Designing a minibinder against the head-to-tail stopper

The surface this binder covers on the head-to-tail stopper is a helix near the start of the chain and the strands beside it. It mixes hydrophobic side chains with polar and charged ones. The binder has 84 residues, and each variant is compared with the parent, the best design so far. Nothing here is measured: all structures and effects on binding are a model's predictions.

Target sequence: MPDIYDRAKATVARNLAPRSRGGKGLELILRRTTEGEYDPETSGSTGGATIDYEGSGFRESYALKDIDGTLIKHGDFKIMISPVLLNGDDMPRPTTQDIVLFDGETYTINSVDPMDYAGLAVGFYVQARK

Starting binder: SYSYTEPMEDFLLLFHLMAKGMPIDEDTFEDMVREMREEGFSAEEILEGLESAREYLEEEGETETLEKFRKNRPMVVSIIRRLQ

Predicted starting complex, target first:
Amino acid sequence: MPDIYDRAKATVARNLAPRSRGGKGLELILRRTTEGEYDPETSGSTGGATIDYEGSGFRESYALKDIDGTLIKHGDFKIMISPVLLNGDDMPRPTTQDIVLFDGETYTINSVDPMDYAGLAVGFYVQARK
Amino acid sequence: SYSYTEPMEDFLLLFHLMAKGMPIDEDTFEDMVREMREEGFSAEEILEGLESAREYLEEEGETETLEKFRKNRPMVVSIIRRLQ
């Protein structure tokens, strides 16, 4: 029988797939910028890169009882991110330095709650802020 | 993947993931319950497992997870009774 984590990941990925693929989600981009390397000859950093990870997920509001004005603010959203990219590869674990492009909007990530067990991620919740 | 675990542990882990907010569909739970029945677990044993998991969450003070556990429990109980 398949491993429980593989089964969980598969059902999460199926449900968070874009609607065009029968899921409940929309396409999104996790945008990661890597730091450039220090170049002592120019005294600057060069060669940084931006990598776009094309995935899917969905956005929901925080419940009013959870909004405290400090950690979770009005206008914050929860974005649930699929464990897989549109191409079938694994979605890299989001970080607070990453940007999410979702439904025509750009979000910063304030916190990440990976849904993982034994180091295997079956999805991610991120606290997103405009 | 990782090594296989006991079917009851797998079932309860899957329910826990759903209680934490992951979208685990009904068909996945139905497959798990069917497999547990084939392994010799009675419907009553599966229901006892769910109750033990609920008690654990309550003792640990996992209020948000417990709320979602209670919200989703009727669907899983329905599966258990259909496959009884």
């Amino acid at each position: 029988m398949p491993d429980i984590y593989d089964r969980a990941k598969a059902t999460v990925a199926r449900n968070l797939a874009p609607r065009s693929r029968g899921g409940k989600g929309l396409e999104l981009i996790l945008r990661r910028t890597t730091e450039g390397e220090y170049d002592p000859e120019t005294s600057g950093s060069t060669g940084g890169a931006t990598i776009d990870y094309e995935g899917s997920g969905f956005r929901e509001s925080y419940a009013l009882k959870d909004i405290d004005g400090t950690l979770i603010k009005h206008g914050d959203f929860k974005i649930m991110i699929s464990p897989v990219l549109l191409n079938g590869d694994d979605m890299p674990r989001p970080t607070t330095q990453d940007i999410v492009l979702f439904d025509g909007e750009t979000y910063t990530i304030n916190s990440v709650d990976p849904m993982d067990y034994a180091g295997l991620a079956v999805g991610f919740y991120v606290q997103a802020r405009k | 993947s990782y090594s296989y675990t006991e079917p009851m542990e797998d079932f309860l882990l899957l329910f826990h993931l759903m209680a934490k907010g992951m979208p685990i569909d009904e068909d996945t739970f139905e497959d798990m319950v069917r497999e547990m029945r084939e392994e010799g677990f009675s419907a009553e044993e599966i229901l006892e497992g769910l109750e033990s998991a609920r008690e654990y969450l309550e003792e640990e003070g996992e209020t948000e997870t417990l709320e979602k556990f209670r919200k989703n429990r009727p669907m899983v109980v329905s599966i258990i009774r259909r496959l009884q």

The first variant swaps binder aspartate 25 to glutamine. This loop residue hydrogen-bonds to target Thr11 and forms a salt bridge with target Arg14. True or false: the swap changes binding very little.

Prediction: False; binding deteriorates, and the parent stays. The variant cannot be placed reliably on the target. Losing the negative charge opposite the arginine is a plausible cause.

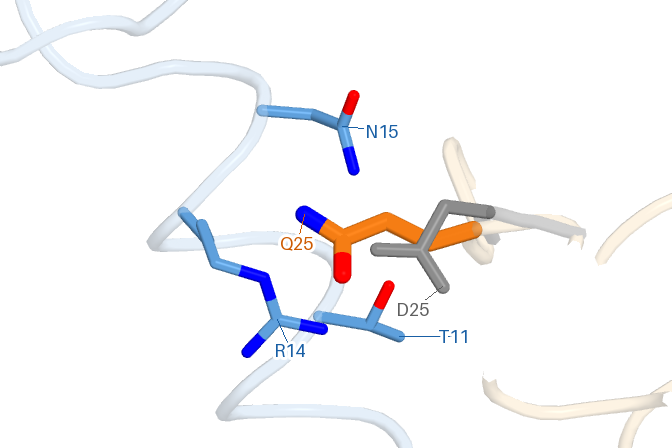
Aspartate 25 to glutamine, overlaid on the parent's pose, with the old side chain gray, the new one orange, and target Thr11, Arg14 and Asn15 blue. In every panel, a dashed line is a polar contact in that particular model; the description keeps to bonds found in a majority of the models.

Binder Leu13 touches target Ile4, Tyr5 and Tyr117, binder Leu17 shares that Tyr117, and binder Glu35 meets target Met1 and pairs with Arg7. Would swapping leucine 13 to phenylalanine, leucine 17 to arginine and glutamate 35 to phenylalanine make the binder better?

Prediction: Probably not; it looks worse and is dropped. No convincing pose emerges. Added bulk, a charge among hydrophobic residues or the lost salt bridge could each be responsible.

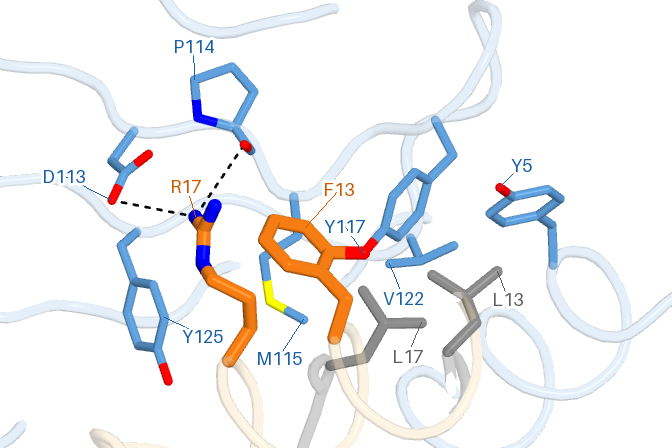
Leucine 17 to arginine and leucine 13 to phenylalanine, near target Tyr5, Met115, Tyr117 and Tyr125.

Binder Leu17 rests against target Tyr117 from the binder's first helix. True or false: the leucine 17 to proline variant binds less tightly than the parent.

Prediction: True, it is expected to bind less tightly, so leucine stays. Its placement is uncertain. Proline lacks the backbone hydrogen that a helix relies on and probably distorts this one.

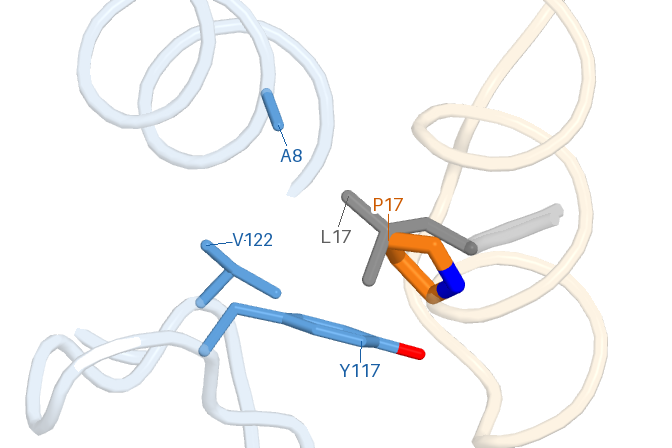
Leucine 17 to proline, overlaid on the parent's pose, with target Ala8, Tyr117 and Val122.

Binder Asp10 touches target Ile4, binder Met22 lies among target Val12, Met80, Met115 and Tyr125, and binder Asp31 grazes target Arg7. Is the interaction likely to be reinforced by swapping aspartate 10 to tyrosine, methionine 22 to valine and aspartate 31 to isoleucine?

Prediction: Yes, likely reinforced, and this becomes the parent. Tyr10 keeps target Ile4 and hydrogen-bonds to Arg7, Ile31 leans on target Arg14, and Val22 only brushes target Asn15 and Met80. Binder Thr28 gains hydrogen bonds to target Arg14 and Asn15, while binder Pro23 loses one to Asn15. No single swap can claim the gain.

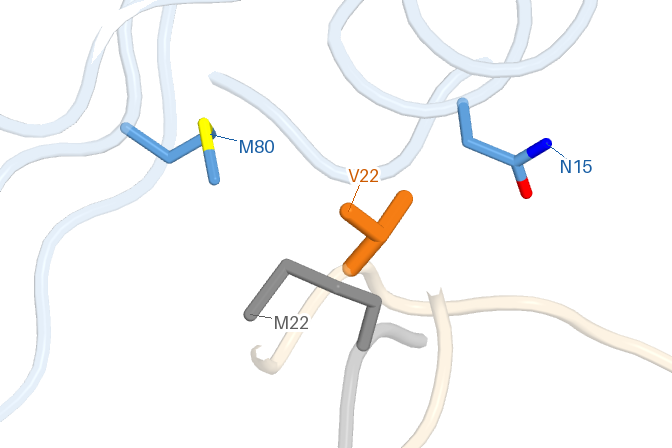
Methionine 22 to valine, with the old binder overlaid on the new pose beside target Asn15 and Met80.

Assume we swap isoleucine 79 to valine, in the binder's fourth helix, where it has no lasting target contact. Is binding predicted to drop?

Prediction: No, it is predicted to rise, and the swap is kept. Valine makes no steady contact either. Binder Val22 settles against target Asn15 and binder Ile24 against target Thr11, but other contacts fade, so the interface offers no clear explanation.

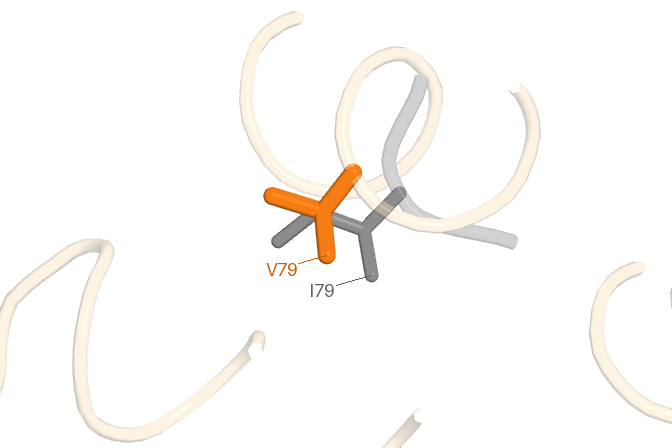
Isoleucine 79 to valine, with no target residue close enough to draw.

Binder Leu14, in the first helix, now just grazes target Thr11. True or false: swapping leucine 14 to tyrosine changes binding very little.

Prediction: False; modelled binding deteriorates sharply, and leucine stays. Tyrosine hydrogen-bonds to Thr11, but binder Leu13, Leu17 and Val22 lose touch with target Arg7, Thr11 and Asn15, respectively. The ring may shift how the binder sits, at a cost its new bond cannot repay.

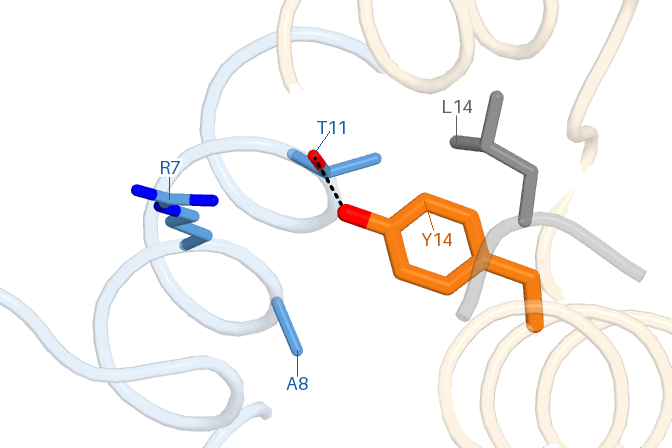
Leucine 14 to tyrosine, with target Arg7, Ala8 and Thr11.

While binder Leu14 skims target Thr11, binder His16 rests on target Tyr117, and binder Glu39 touches target Met1 and pairs with Arg7. Would leucine 14 to serine, histidine 16 to phenylalanine and glutamate 39 to glutamine make a better binder?

Prediction: Probably not; it looks worse, and the parent stands. Phe16 holds on to target Tyr117, but Ser14 has no steady partner and Gln39 gives up the salt bridge. Either loss could matter.

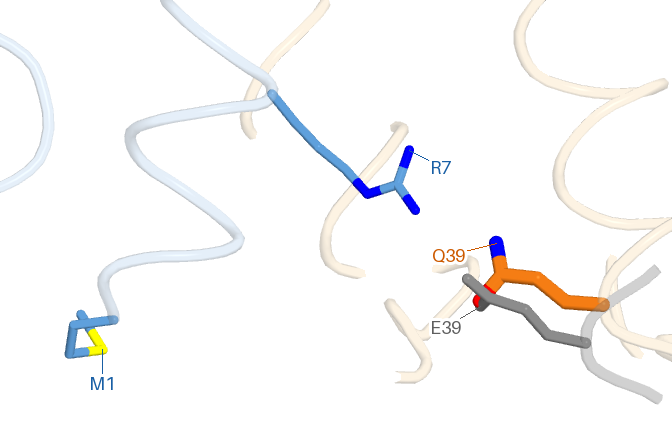
Glutamate 39 to glutamine, with target Met1 and Arg7.

Binder Leu13 nestles among target Ile4, Arg7, Ala8 and Tyr117. True or false: the leucine 13 to methionine variant binds less tightly than the parent.

Prediction: False; it is expected to bind more tightly and becomes the parent. Methionine keeps the same partners, and binder Leu17 gains target Ala8. A flexible, unbranched hydrophobic chain may fit this space more comfortably.

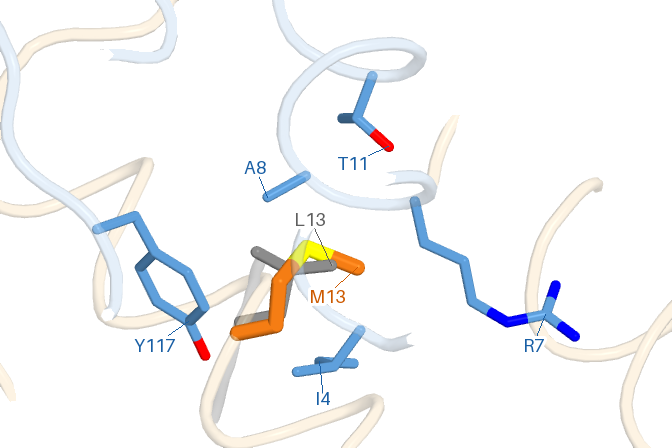
Leucine 13 to methionine, with target Ile4, Arg7, Ala8, Thr11 and Tyr117.

Binder Tyr10 hydrogen-bonds to target Arg7, binder Leu17 covers target Ala8, Thr11 and Val12, and binder Val22 meets target Val12, Asn15 and Met115. Are tyrosine 10 to phenylalanine, leucine 17 to arginine and valine 22 to serine likely to reinforce the interaction?

Prediction: No, it is likely undermined severely, and none is kept. The model finds no dependable pose. Arginine and serine probably suit this largely hydrophobic patch poorly, and phenylalanine lacks tyrosine's hydroxyl, but the effects cannot be separated.

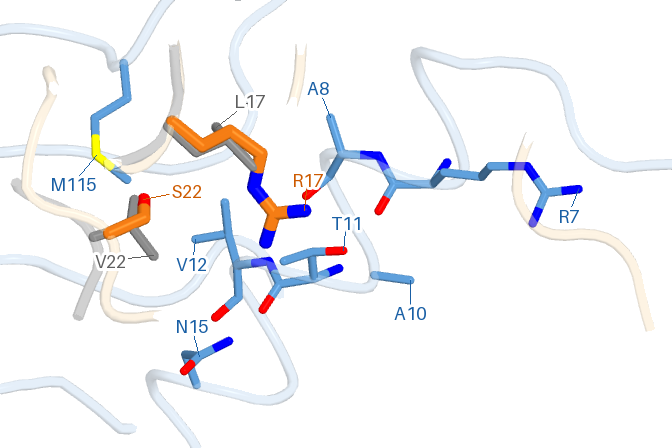
Leucine 17 to arginine and valine 22 to serine, overlaid on the parent's pose, near target Ala8, Thr11, Val12, Asn15 and Met115.

Suppose we swap binder methionine 13 to arginine, where it contacts target Ile4, Arg7, Ala8 and Tyr117. Is binding predicted to drop?

Prediction: Yes, steeply, so methionine stays. The new arginine sits close to target Arg7 and loses Ile4 and Tyr117, while binder Tyr10 lets go of Arg7. Repulsion between the positive charges and poorer packing are the likely reasons.

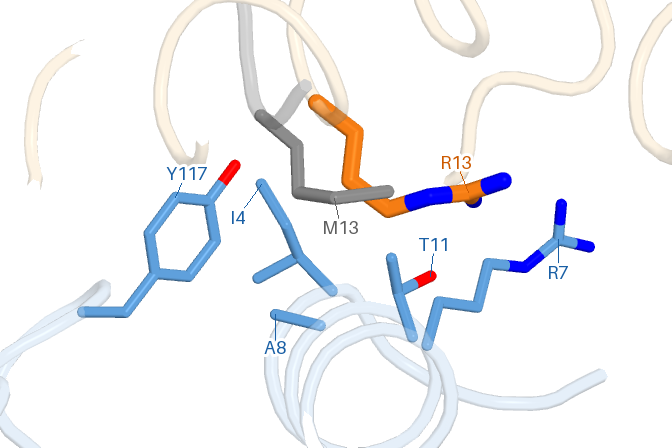
Methionine 13 to arginine, with target Ile4, Arg7, Ala8, Thr11 and Tyr117.

In the binder's first helix, Pro7 has no steady target contact, and Leu12 and His16 only brush target Tyr117. True or false: proline 7 to alanine, leucine 12 to alanine and histidine 16 to valine together change binding very little.

Prediction: False; computed binding improves, and all three carry forward. Val16 sits against target Tyr117, binder Glu6 reaches target Met1, and binder Leu14 closes on target Thr11. Better packing or a steadier helix could explain it, though no swap is tested alone.

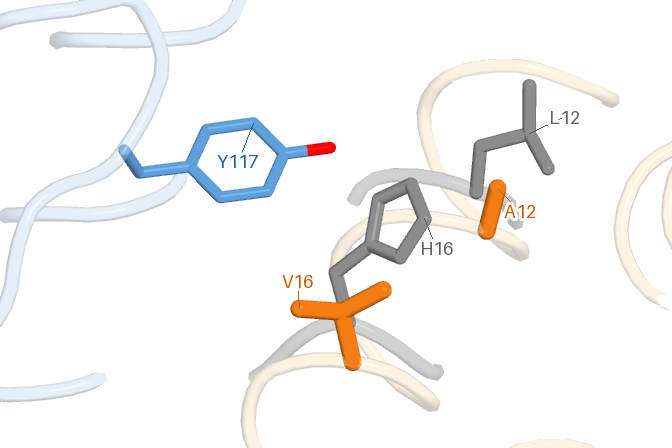
Histidine 16 to valine and leucine 12 to alanine, with target Tyr117.

Binder Leu14 now rests on target Thr11. Would leucine 14 to methionine improve the binder?

Prediction: Probably not; it looks far worse and is discarded. Methionine still touches Thr11, but binder positions 13, 17 and 22 lose the same contacts as with tyrosine here. This suggests that a side chain longer than leucine unseats its neighbours.

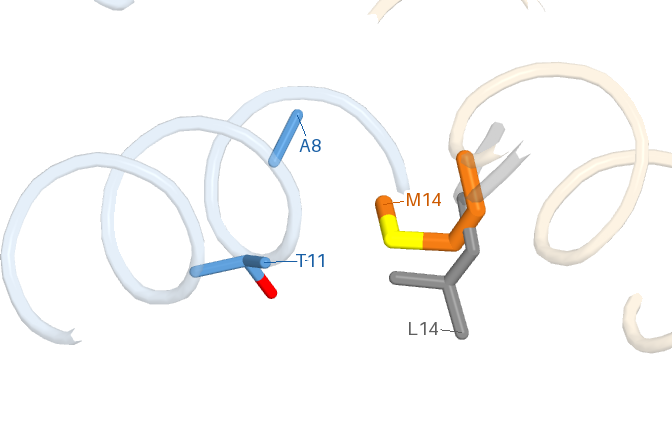
Leucine 14 to methionine, with target Ala8 and Thr11.

Binder Gly21 sits in a loop, just within reach of target Glu60, Met80 and Tyr125. True or false: the glycine 21 to tryptophan variant binds less tightly than the parent.

Prediction: True, much less tightly in the model, so glycine stays. No trustworthy pose is found. There may be no room for the ring, or the turn may need glycine's flexible backbone.

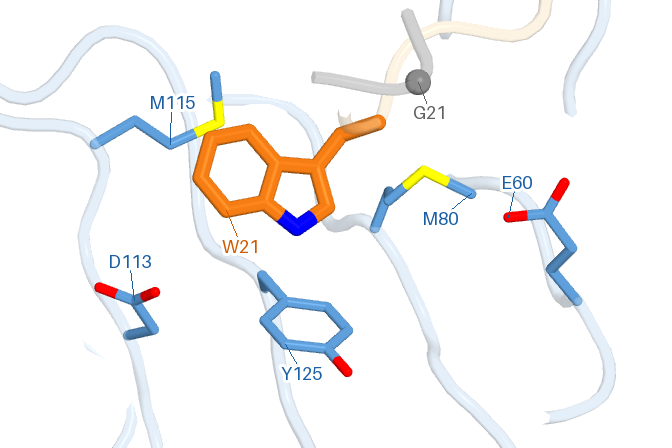
Glycine 21 to tryptophan, with target Glu60, Met80, Asp113, Met115 and Tyr125.

Binder Tyr10 lies against target Arg7. Is the interaction likely to be reinforced by swapping tyrosine 10 to aspartate, the starting residue?

Prediction: No, likely left about as is, and the parent keeps tyrosine. Binder Asp10 and Glu9 both form salt bridges with target Arg7, while some packing on target Thr11 and Asn15 disappears. The gains and losses may cancel.

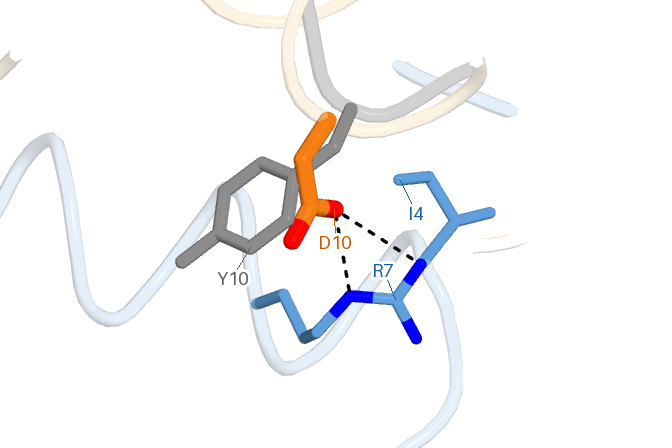
Tyrosine 10 to aspartate, with target Ile4 and Arg7.

Binder Leu14 contacts target Thr11, binder Val16 contacts target Tyr117, and binder Glu35 grazes target Arg14. Assume we swap leucine 14 to phenylalanine, valine 16 to leucine and glutamate 35 to methionine. Is binding predicted to drop?

Prediction: Yes, by a wide margin, so the parent stays. Phe14 keeps target Thr11, Leu16 hardly reaches target Tyr117, and Met35 finds target Arg7. The familiar losses at binder positions 13, 17 and 22 return, which points toward position 14 without isolating it.

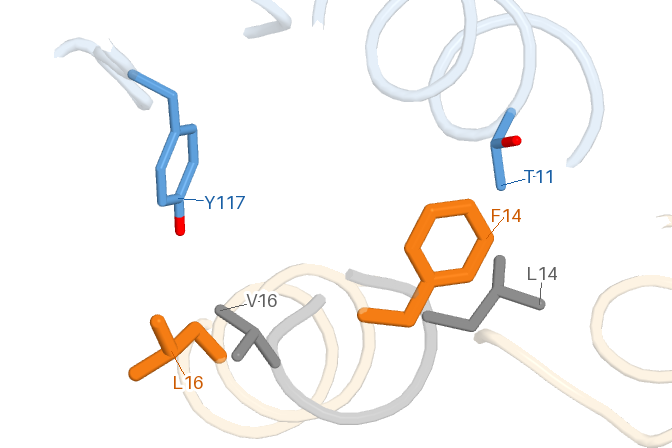
Leucine 14 to phenylalanine and valine 16 to leucine, with target Thr11 and Tyr117.

In the binder's loop, Pro23 tucks against target Asn15, Leu16 and Lys24. True or false: proline 23 to phenylalanine changes binding very little.

Prediction: False; modelled binding deteriorates greatly, and proline stays. The variant has no reliable placement. Proline's compact, rigid ring probably shapes the loop in a way phenylalanine cannot.

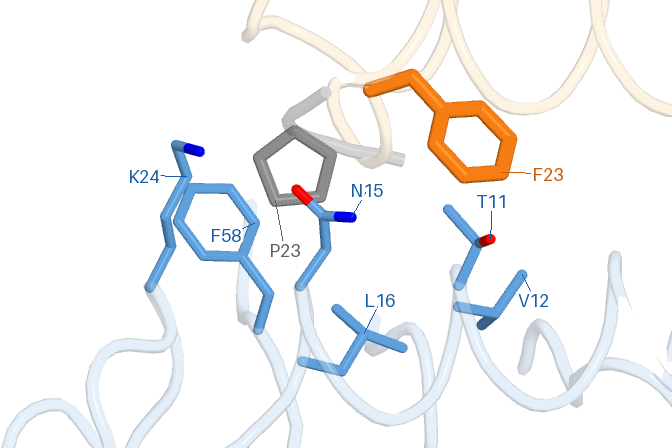
Proline 23 to phenylalanine, with target Thr11, Val12, Asn15, Leu16, Lys24 and Phe58.

The best design carries Ala7, Tyr10, Ala12, Met13, Val16, Val22, Ile31 and Val79. It is predicted to bind far better than the starting binder, with a confidently modelled interface.

Its sequence: SYSYTEAMEYFAMLFVLMAKGVPIDEDTFEIMVREMREEGFSAEEILEGLESAREYLEEEGETETLEKFRKNRPMVVSVIRRLQ

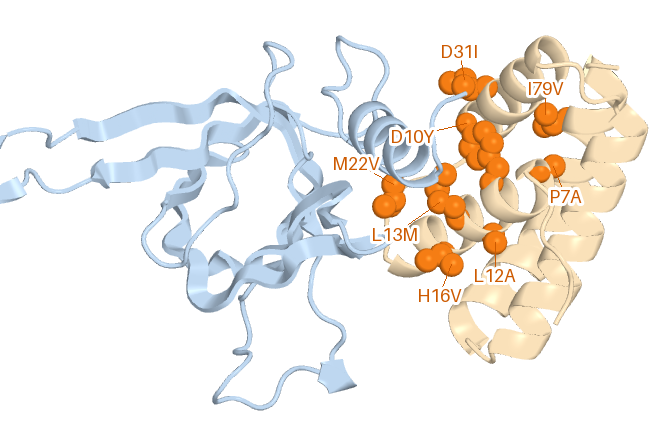
The whole final complex, with the target pale blue, the binder pale orange and the side chains that differ from the start as orange spheres.

The predictions favor a closely fitted hydrophobic face on the binder's first helix. That means flexible Met13 among target Ile4, Arg7, Ala8 and Tyr117, Leu14 on target Thr11, compact Val16 on target Tyr117, and Leu17 over target Ala8, Thr11 and Val12. In the binder's following loop they favor small Gly21, with Val22 and Pro23 packed around target Asn15.

Around this core, the favored design answers the target's positive charges with acids: binder Glu39 pairs with target Arg7, and binder Asp25 and Asp27 with target Lys24. Binder Thr28 hydrogen-bonds to target Asn15, binder Ile31 rests on target Arg14, and binder position 10 accepts tyrosine or aspartate about equally.

On the binder, the predictions argue against positive charge at 13 and possibly 17, proline at 17, side chains longer than leucine at 14, large aromatic rings at 21 or 23, and trading the acid at 25 for glutamine.